The site on this target, a ubiquitin-like domain-containing protein from Characiphysae, posed a problem of mixed chemistry. Hydrophobic side chains lay across its strands and loops, interspersed with charged residues and backbone groups, so a binder had to cover greasy surface while accommodating its polar neighbours.

Target sequence: MGDIYQIRVVGFKGETKTIDVATAEDEFNKTTVSAFKEKLIVKFPELKGAQFRMMFTEIQLEDSDTFSMRKIQNKSTIFLIIRMPGGGGGERIPPGEDWSRIHNLD

The starting design was a 69-residue minibinder with four helices: QSRIMRALRNALRGILDIVETKPEAEARRDFRKIVRRAKKYGLSEEYLRTVFKLARKDPGYFAELAFPQ

Co-folded model of the target and the binder:
Amino acid sequence: MGDIYQIRVVGFKGETKTIDVATAEDEFNKTTVSAFKEKLIVKFPELKGAQFRMMFTEIQLEDSDTFSMRKIQNKSTIFLIIRMPGGGGGERIPPGEDWSRIHNLD
Amino acid sequence: QSRIMRALRNALRGILDIVETKPEAEARRDFRKIVRRAKKYGLSEEYLRTVFKLARKDPGYFAELAFPQ
Repeated sequence: MGDIYQIRVVGFKGETKTIDVATAEDEFNKTTVSAFKEKLIVKFPELKGAQFRMMFTEIQLEDSDTFSMRKIQNKSTIFLIIRMPGGGGGERIPPGEDWSRIHNLD
Repeated sequence: QSRIMRALRNALRGILDIVETKPEAEARRDFRKIVRRAKKYGLSEEYLRTVFKLARKDPGYFAELAFPQ
């Protein structure tokens, strides 16, 4: 059989998880981002029910993208961004809030 | 998981605040404080460095990624 084509995924805990995607180059190249997300949730159960985006080389991946379209290769690294929609609606920083007050525990 | 998710939210919000409001030298100094605190909750320095670079390059883009509305 051929090689195993894999993607490395980096999350906020710093562990890189390896996701097996395909055993043939053609299958790997045709893999959609949406199909890959399904495999990813198996390895990252905490993503079930969460909103997240995937980045490759600082580019957001869209569900309809294929790996070949974005030049994603064997052992490429994909970066996860967890979306935080409850963060105040995005239109303002709450008055009087600053980062040091939230993180003033030493 | 809610404790680590809260810590992540606070770290990402803090990163956005400092890149939007502070000159680069001060932002880098404050970023190190964010990292130090975030590591106590199991967050990765390498991950936060990548986020910081993205936010510094385009804060509006990062804000839409992390804090959608």

All structures and effects on binding described here came from prediction, not from laboratory measurement. Each round modified the parent, meaning the best design up to that point.

In silico, the first substitution, binder Tyr47 to His, lowered affinity sharply. From helix 3, the tyrosine had rested against target Gly11, Phe12 and Phe79 and hydrogen-bonded to the Leu80 backbone. The variant could not be placed reliably, leaving it unclear which of these interactions the smaller ring disturbed.

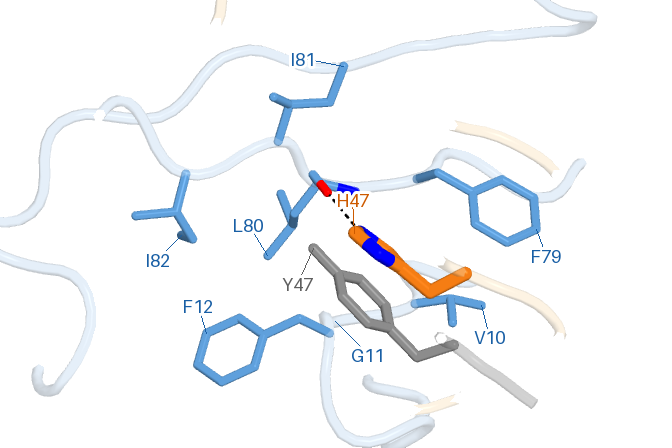
Binder Tyr47 to His, with the old side chain in gray, the new one in orange, and target residues including Phe12, Phe79 and Leu80 in blue. Here and below, any dashes link polar atoms that lie close in one sampled model; the discussion ignores those that don't recur across predictions.

Per the model, binder Asp17 to Trp, Ser44 to Trp and Glu64 to Gln together probably weakened binding severely. Asp17 had grazed target Ile93 and Trp99, Ser44 had shared a backbone hydrogen bond with target Phe12, and the Glu64 backbone had bonded to target Arg83. Two bulky indoles may have crowded the interface, but no dependable complex emerged to show it.

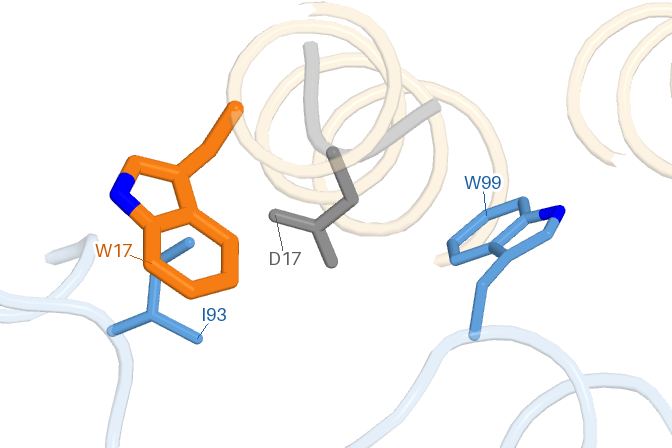
Binder Asp17 to Trp beside target Ile93 and Trp99, with the variant laid onto the parent's pose.

Predicted affinity was compromised by binder Gly14 to Ala, Tyr61 to Phe and Glu64 to Asp. The binder shifted: in helix 4, residue 61 moved from target Met55 to Arg53, and residue 64 exchanged its hydrogen bond to target Arg83 for contact with Met84. Ala14 found no steady partner. Helix 2 gained contact with target Trp99, but binder Leu43 and Val51 left target Phe12 and Phe79, respectively. No single substitution could be blamed.

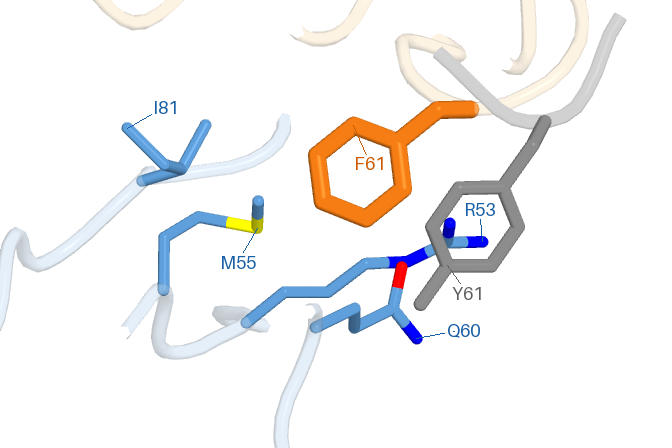
Binder Tyr61 to Phe near target Arg53, Met55 and Gln60, with the parent laid onto the new pose.

The model classed binder Gln69 to His as roughly affinity-neutral. This terminal residue lost its contact with target Gly89, while binder Pro68 and Asn10 gained hydrogen bonds to target Gly86 and His103, respectively. The glutamine seemed dispensable, but the parent was retained.

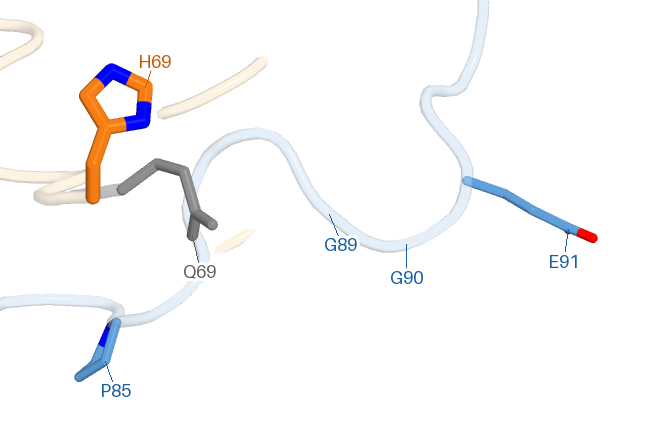
Binder Gln69 to His near target Pro85, Gly89 and Glu91.

When binder Asn10 was changed to Lys, computed affinity held about steady. The longer side chain reached from helix 1 to target Trp99 and Leu105 while keeping Ile102, and binder Glu64 gained a salt bridge with target Arg83. The added contacts brought no clear benefit, and the lysine was not kept.

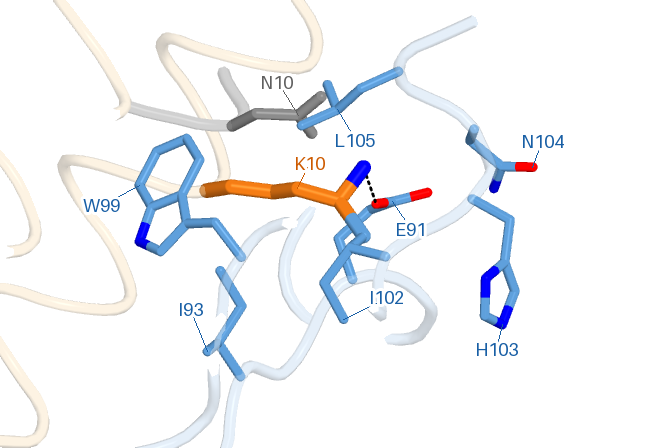
Binder Asn10 to Lys among target Trp99, Ile102 and Leu105.

Predicted affinity for the variant combining binder Gly42 to Trp, Thr50 to Ser and Val51 to Tyr went down steeply. Loop residue Gly42 had lightly brushed target Phe12 and Lys13, while Thr50 and Val51 had met target Phe79. Large rings might have strained the loop or overfilled the space beside helix 3, though the variant's placement was too uncertain to tell.

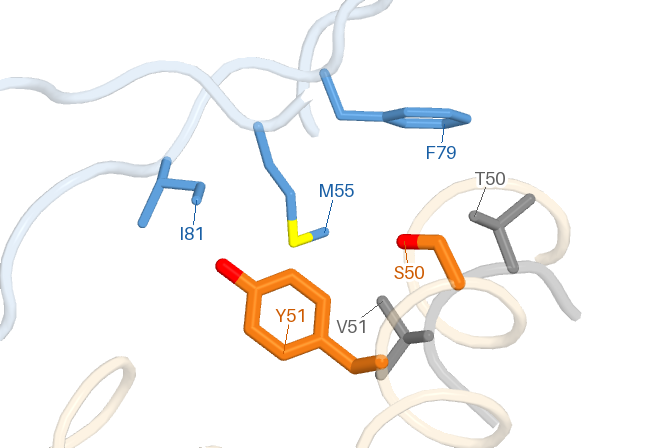
Binder Val51 to Tyr and Thr50 to Ser beside target Met55, Phe79 and Ile81.

In silico, binder Leu8 to Met reduced affinity. This helix 1 leucine had spanned target Phe12, Ile82 and Met84. Methionine lost Ile82, which binder Met5 picked up as the pose shifted. Both side chains are hydrophobic, so leucine's branched shape probably fitted this cluster better than a flexible, unbranched chain.

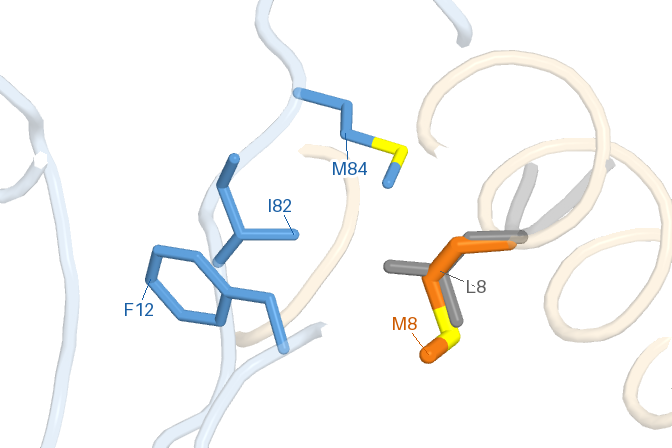
Binder Leu8 to Met against target Phe12, Ile82 and Met84.

Per the model, binder Gly14 to Ala alone probably boosted affinity. Glycine had only skimmed target Trp99, whereas alanine contacted both Trp99 and Ser100. The pose shifted, and binder Ala7, Asn10 and Asp17 engaged target Trp99, Glu97 and Ser100, respectively. The methyl group plausibly steadied helix 1 while adding a little packing surface. Its earlier poor showing thus seemed to depend on the accompanying helix 4 substitutions. This variant became the parent.

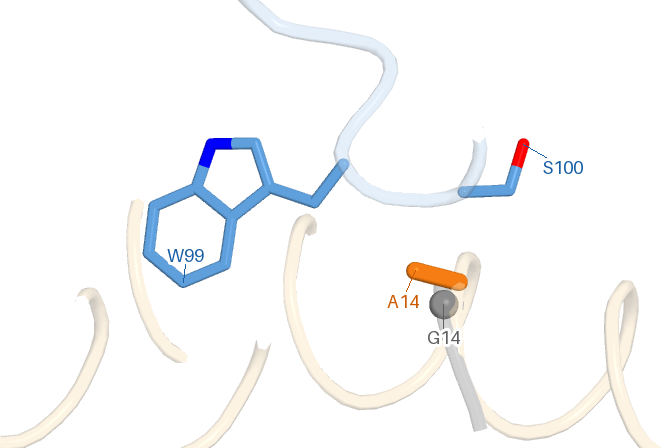
Binder Gly14 to Ala beside target Trp99 and Ser100.

On this parent, binder Tyr47 to His left predicted affinity badly compromised. Histidine kept target Gly11, Phe12 and the hydrogen bond to Leu80, but no longer reached Phe79, which also lost contact with binder Val51. Preserving the hydrogen bond was apparently insufficient when the neighbouring hydrophobic surface was less well covered.

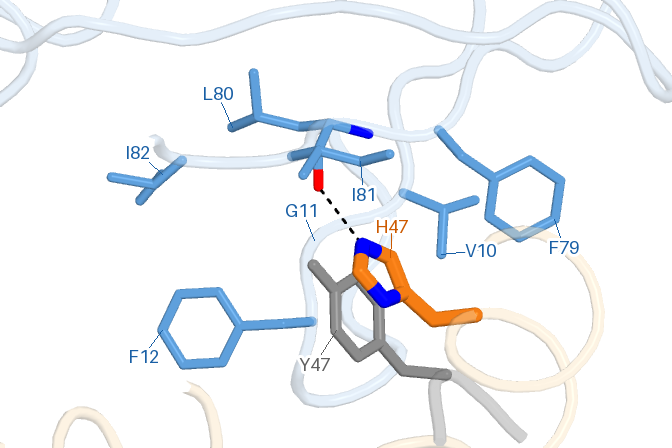
Binder Tyr47 to His near target Gly11, Phe12, Phe79 and Leu80.

The prediction classed binder Arg37 to Leu as affinity-reducing. From helix 2, arginine had lain against target Trp99 and Ile102, and leucine retained only Ile102. Helix 1 also lost contacts with target Ile93, Glu97 and Trp99. Arginine's reach and its flat, cationic end may have suited the indole better than a short aliphatic group did.

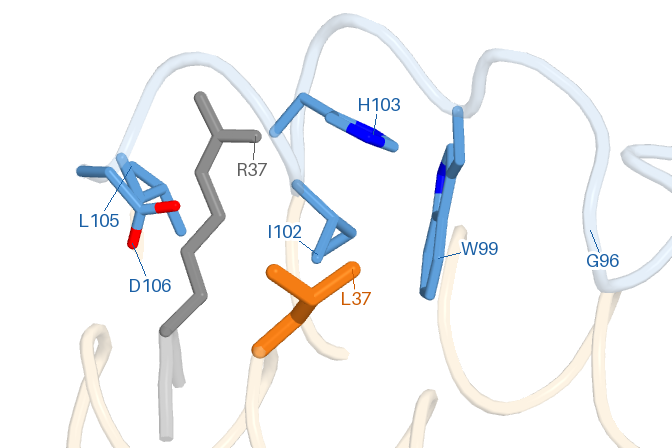
Binder Arg37 to Leu near target Trp99, Ile102 and His103.

With binder Glu24 to Asp, Ala38 to Gly and Tyr47 to His, computed affinity fell far below the parent's. Residue 24 had no stable target contact in either form, and removing the methyl at 38 loosened its contact with target Trp99. Binder residues 47 and 51 again lost target Phe79, and Leu43 lost target Phe12. New salt bridges from binder Arg9 and Arg13 to target Glu91 evidently did not compensate.

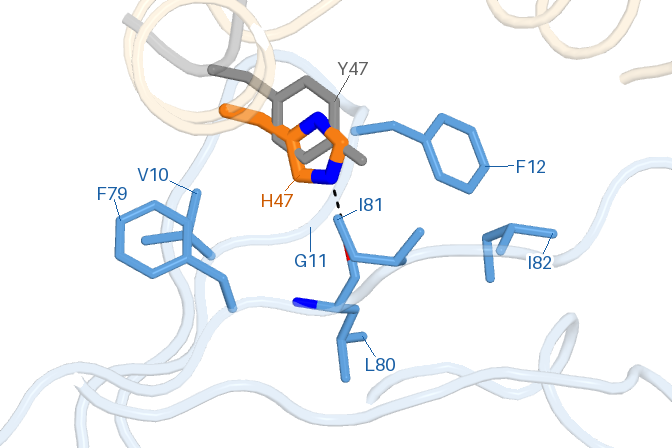
Binder Tyr47 to His with target Val10, Phe12, Phe79 and Leu80.

Predicted affinity for the binder Leu43 to Asp variant dropped heavily. The loop leucine had leaned on target Phe12, and the variant had no trustworthy binding pose. A carboxylate is costly to strip of water and offers little to a phenyl ring, which likely explained the loss.

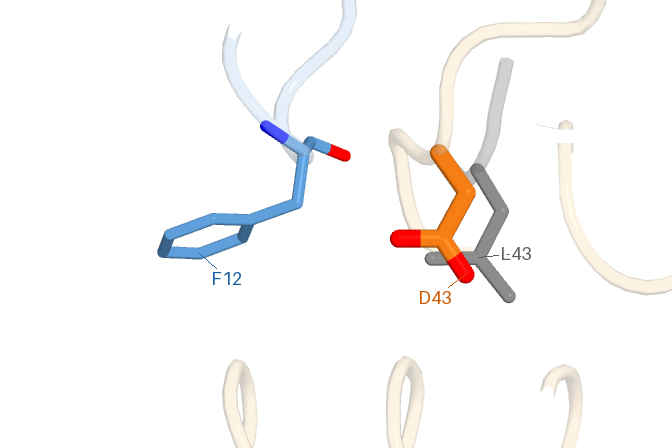
Binder Leu43 to Asp beside target Phe12.

In silico, binder Tyr47 to Met greatly lowered affinity. No reliable complex was obtained. Methionine offered neither a ring to lay against target Gly11, Phe12 and Phe79 nor a side-chain donor for the Leu80 backbone, suggesting that hydrophobicity alone was inadequate here.

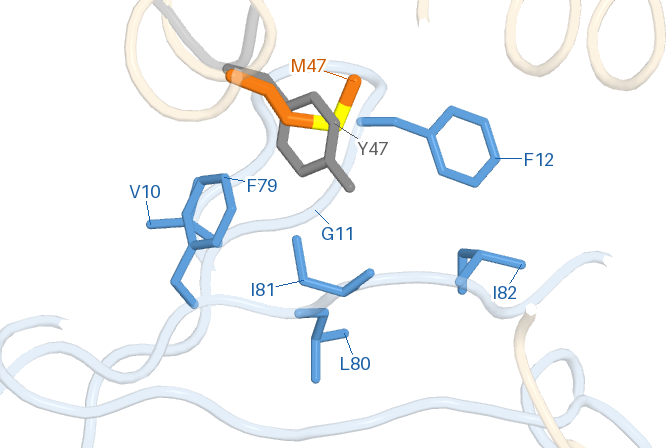
Binder Tyr47 to Met near target Phe12, Phe79 and Leu80, with the variant laid onto the parent's pose.

Per the model, binder Ala7 to Val, Ala38 to Leu and Ser44 to Phe probably cut affinity drastically. Both alanines had sat against target Trp99, and Ser44 had held the target Phe12 backbone while touching Lys13. Each substitution added bulk at an existing contact, so crowding was plausible, but the pose was unresolved and the effects could not be separated.

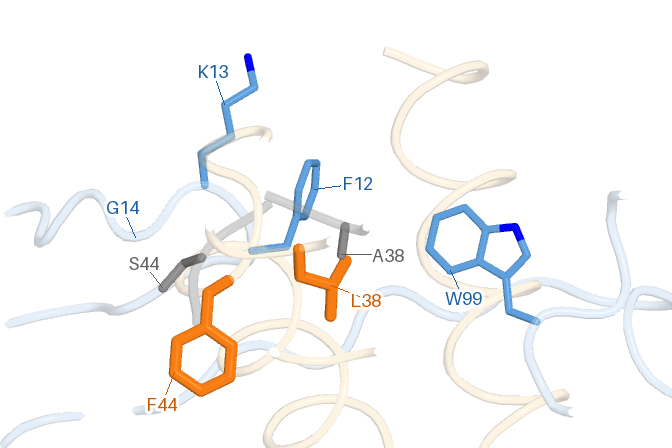
Binder Ser44 to Phe and Ala38 to Leu near target Phe12, Lys13 and Trp99, with the variant laid onto the parent's pose.

Modelled affinity was essentially unaltered by binder Ile4 to Glu. Near the start of helix 1, isoleucine had touched target Phe12 and Lys13. Glutamate gave up Phe12 but formed a salt bridge with Lys13, apparently an even trade. The parent stayed as it was.

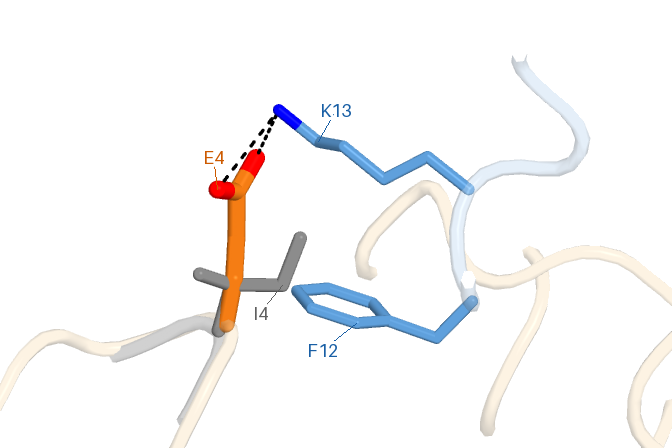
Binder Ile4 to Glu beside target Phe12 and Lys13.

Binder Thr50 to Met, Lys53 to Asn and Tyr61 to Leu were together predicted to be about affinity-neutral. Met50 still met only target Phe79, residue 53 remained marginal to target Glu58, and residue 61 lost the hydrogen bond it made to the target Gln60 backbone in this parent. Binder Tyr47 and Val51 left target Phe79, while Glu46 gained a salt bridge with target Arg8. Gains and losses may have cancelled, and nothing was carried forward.

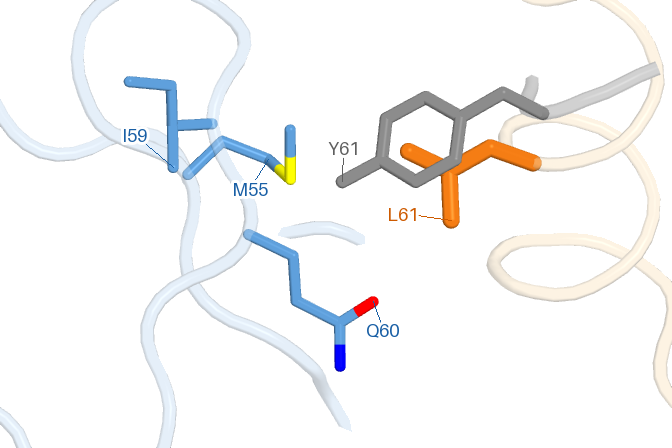
Binder Tyr61 to Leu near target Met55, Ile59 and Gln60.

When the binder received Ala38 to Gly, Tyr47 to His and Thr50 to Phe, its computed affinity rose substantially. Threonine had contacted only target Phe79, whereas phenylalanine spanned Met55, Phe79 and Ile81. His47 kept target Gly11, Phe12 and the Leu80 hydrogen bond and added Val10, while Gly38 hardly reached target Trp99. Binder Gly42 gained a backbone hydrogen bond with target Gly14, and Glu46 engaged target Arg8 and Val10, although binder Leu43, Val51 and Leu65 lost interactions.

Phe50 plausibly supplied the hydrophobic cover that earlier His47 variants had lacked. The substitutions arrived together, however, so none could take sole credit. All three were carried into the new parent.

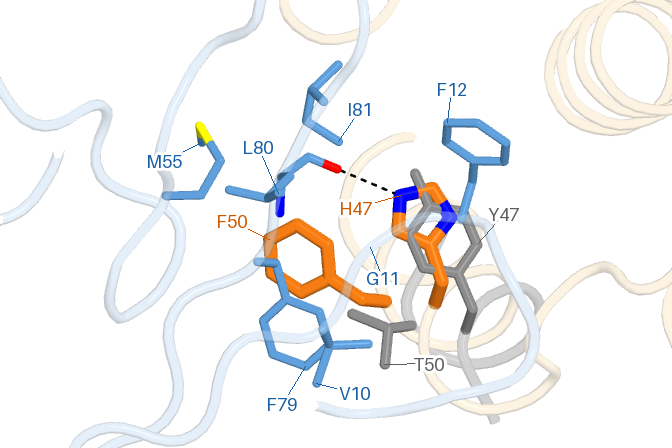
Binder Tyr47 to His and Thr50 to Phe against target Val10, Met55, Phe79, Leu80 and Ile81.

Predicted affinity for the binder Phe50 to Val variant went down sharply. Valine kept target Met55 and Phe79 but fell short of Ile81, and the interactions newly gained by binder Gly42 and Glu46 disappeared. This single substitution suggested that, in this background, the large ring both covered the strands and helped seat the preceding loop. Phe50 was retained.

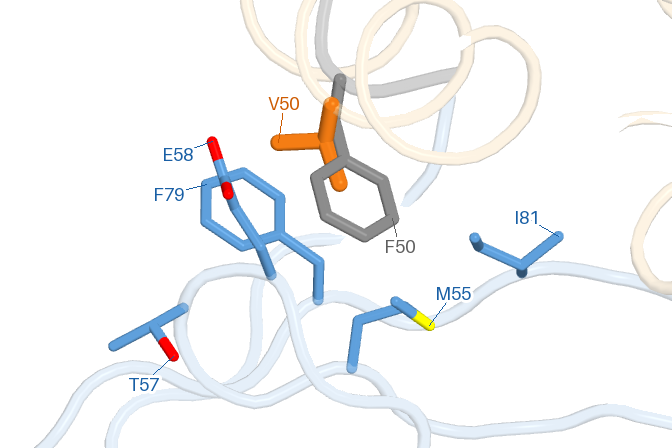
Binder Phe50 to Val against target Met55, Phe79 and Ile81.

The best design overall carried Gly14 to Ala, Ala38 to Gly, Tyr47 to His and Thr50 to Phe. It had a confidently modelled interface and was predicted to bind far better than the starting design.

Final sequence: QSRIMRALRNALRAILDIVETKPEAEARRDFRKIVRRGKKYGLSEEHLRFVFKLARKDPGYFAELAFPQ

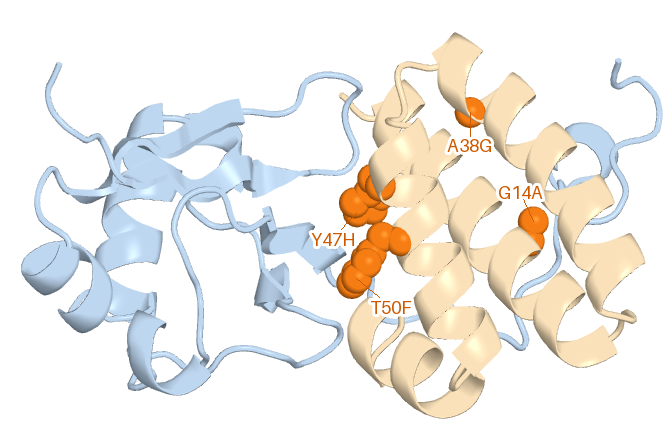
The whole final complex, with the target in pale blue, the binder in pale orange, and side chains that differ from the start as orange spheres.

The predictions favored a binder that covered the target's hydrophobic strands while hydrogen-bonding to its backbone. On helix 3, this meant a ring with a hydrogen-bond donor at position 47, directed at target Leu80, and a large aromatic at 50, over target Met55, Phe79 and Ile81. The two were best judged as a pair, since His47 fared well only alongside Phe50, and Tyr47 was never tried with Phe50. Around target Phe12, the model preferred leucine to methionine at binder position 8 and to aspartate at 43. Around target Trp99, it preferred alanine to glycine at binder position 14 and arginine to leucine at 37, while the value of Gly38 alone remained unknown.

The predictions disfavored methionine at binder position 47 and a small side chain at 50 next to His47. Added bulk at 7, 17, 38, 42, 44 and 51 also looked risky, though that evidence came only from combined substitutions. Binder positions 4, 10 and 69 tolerated the polar replacements tried, but extra salt bridges were no reliable sign of better predicted binding.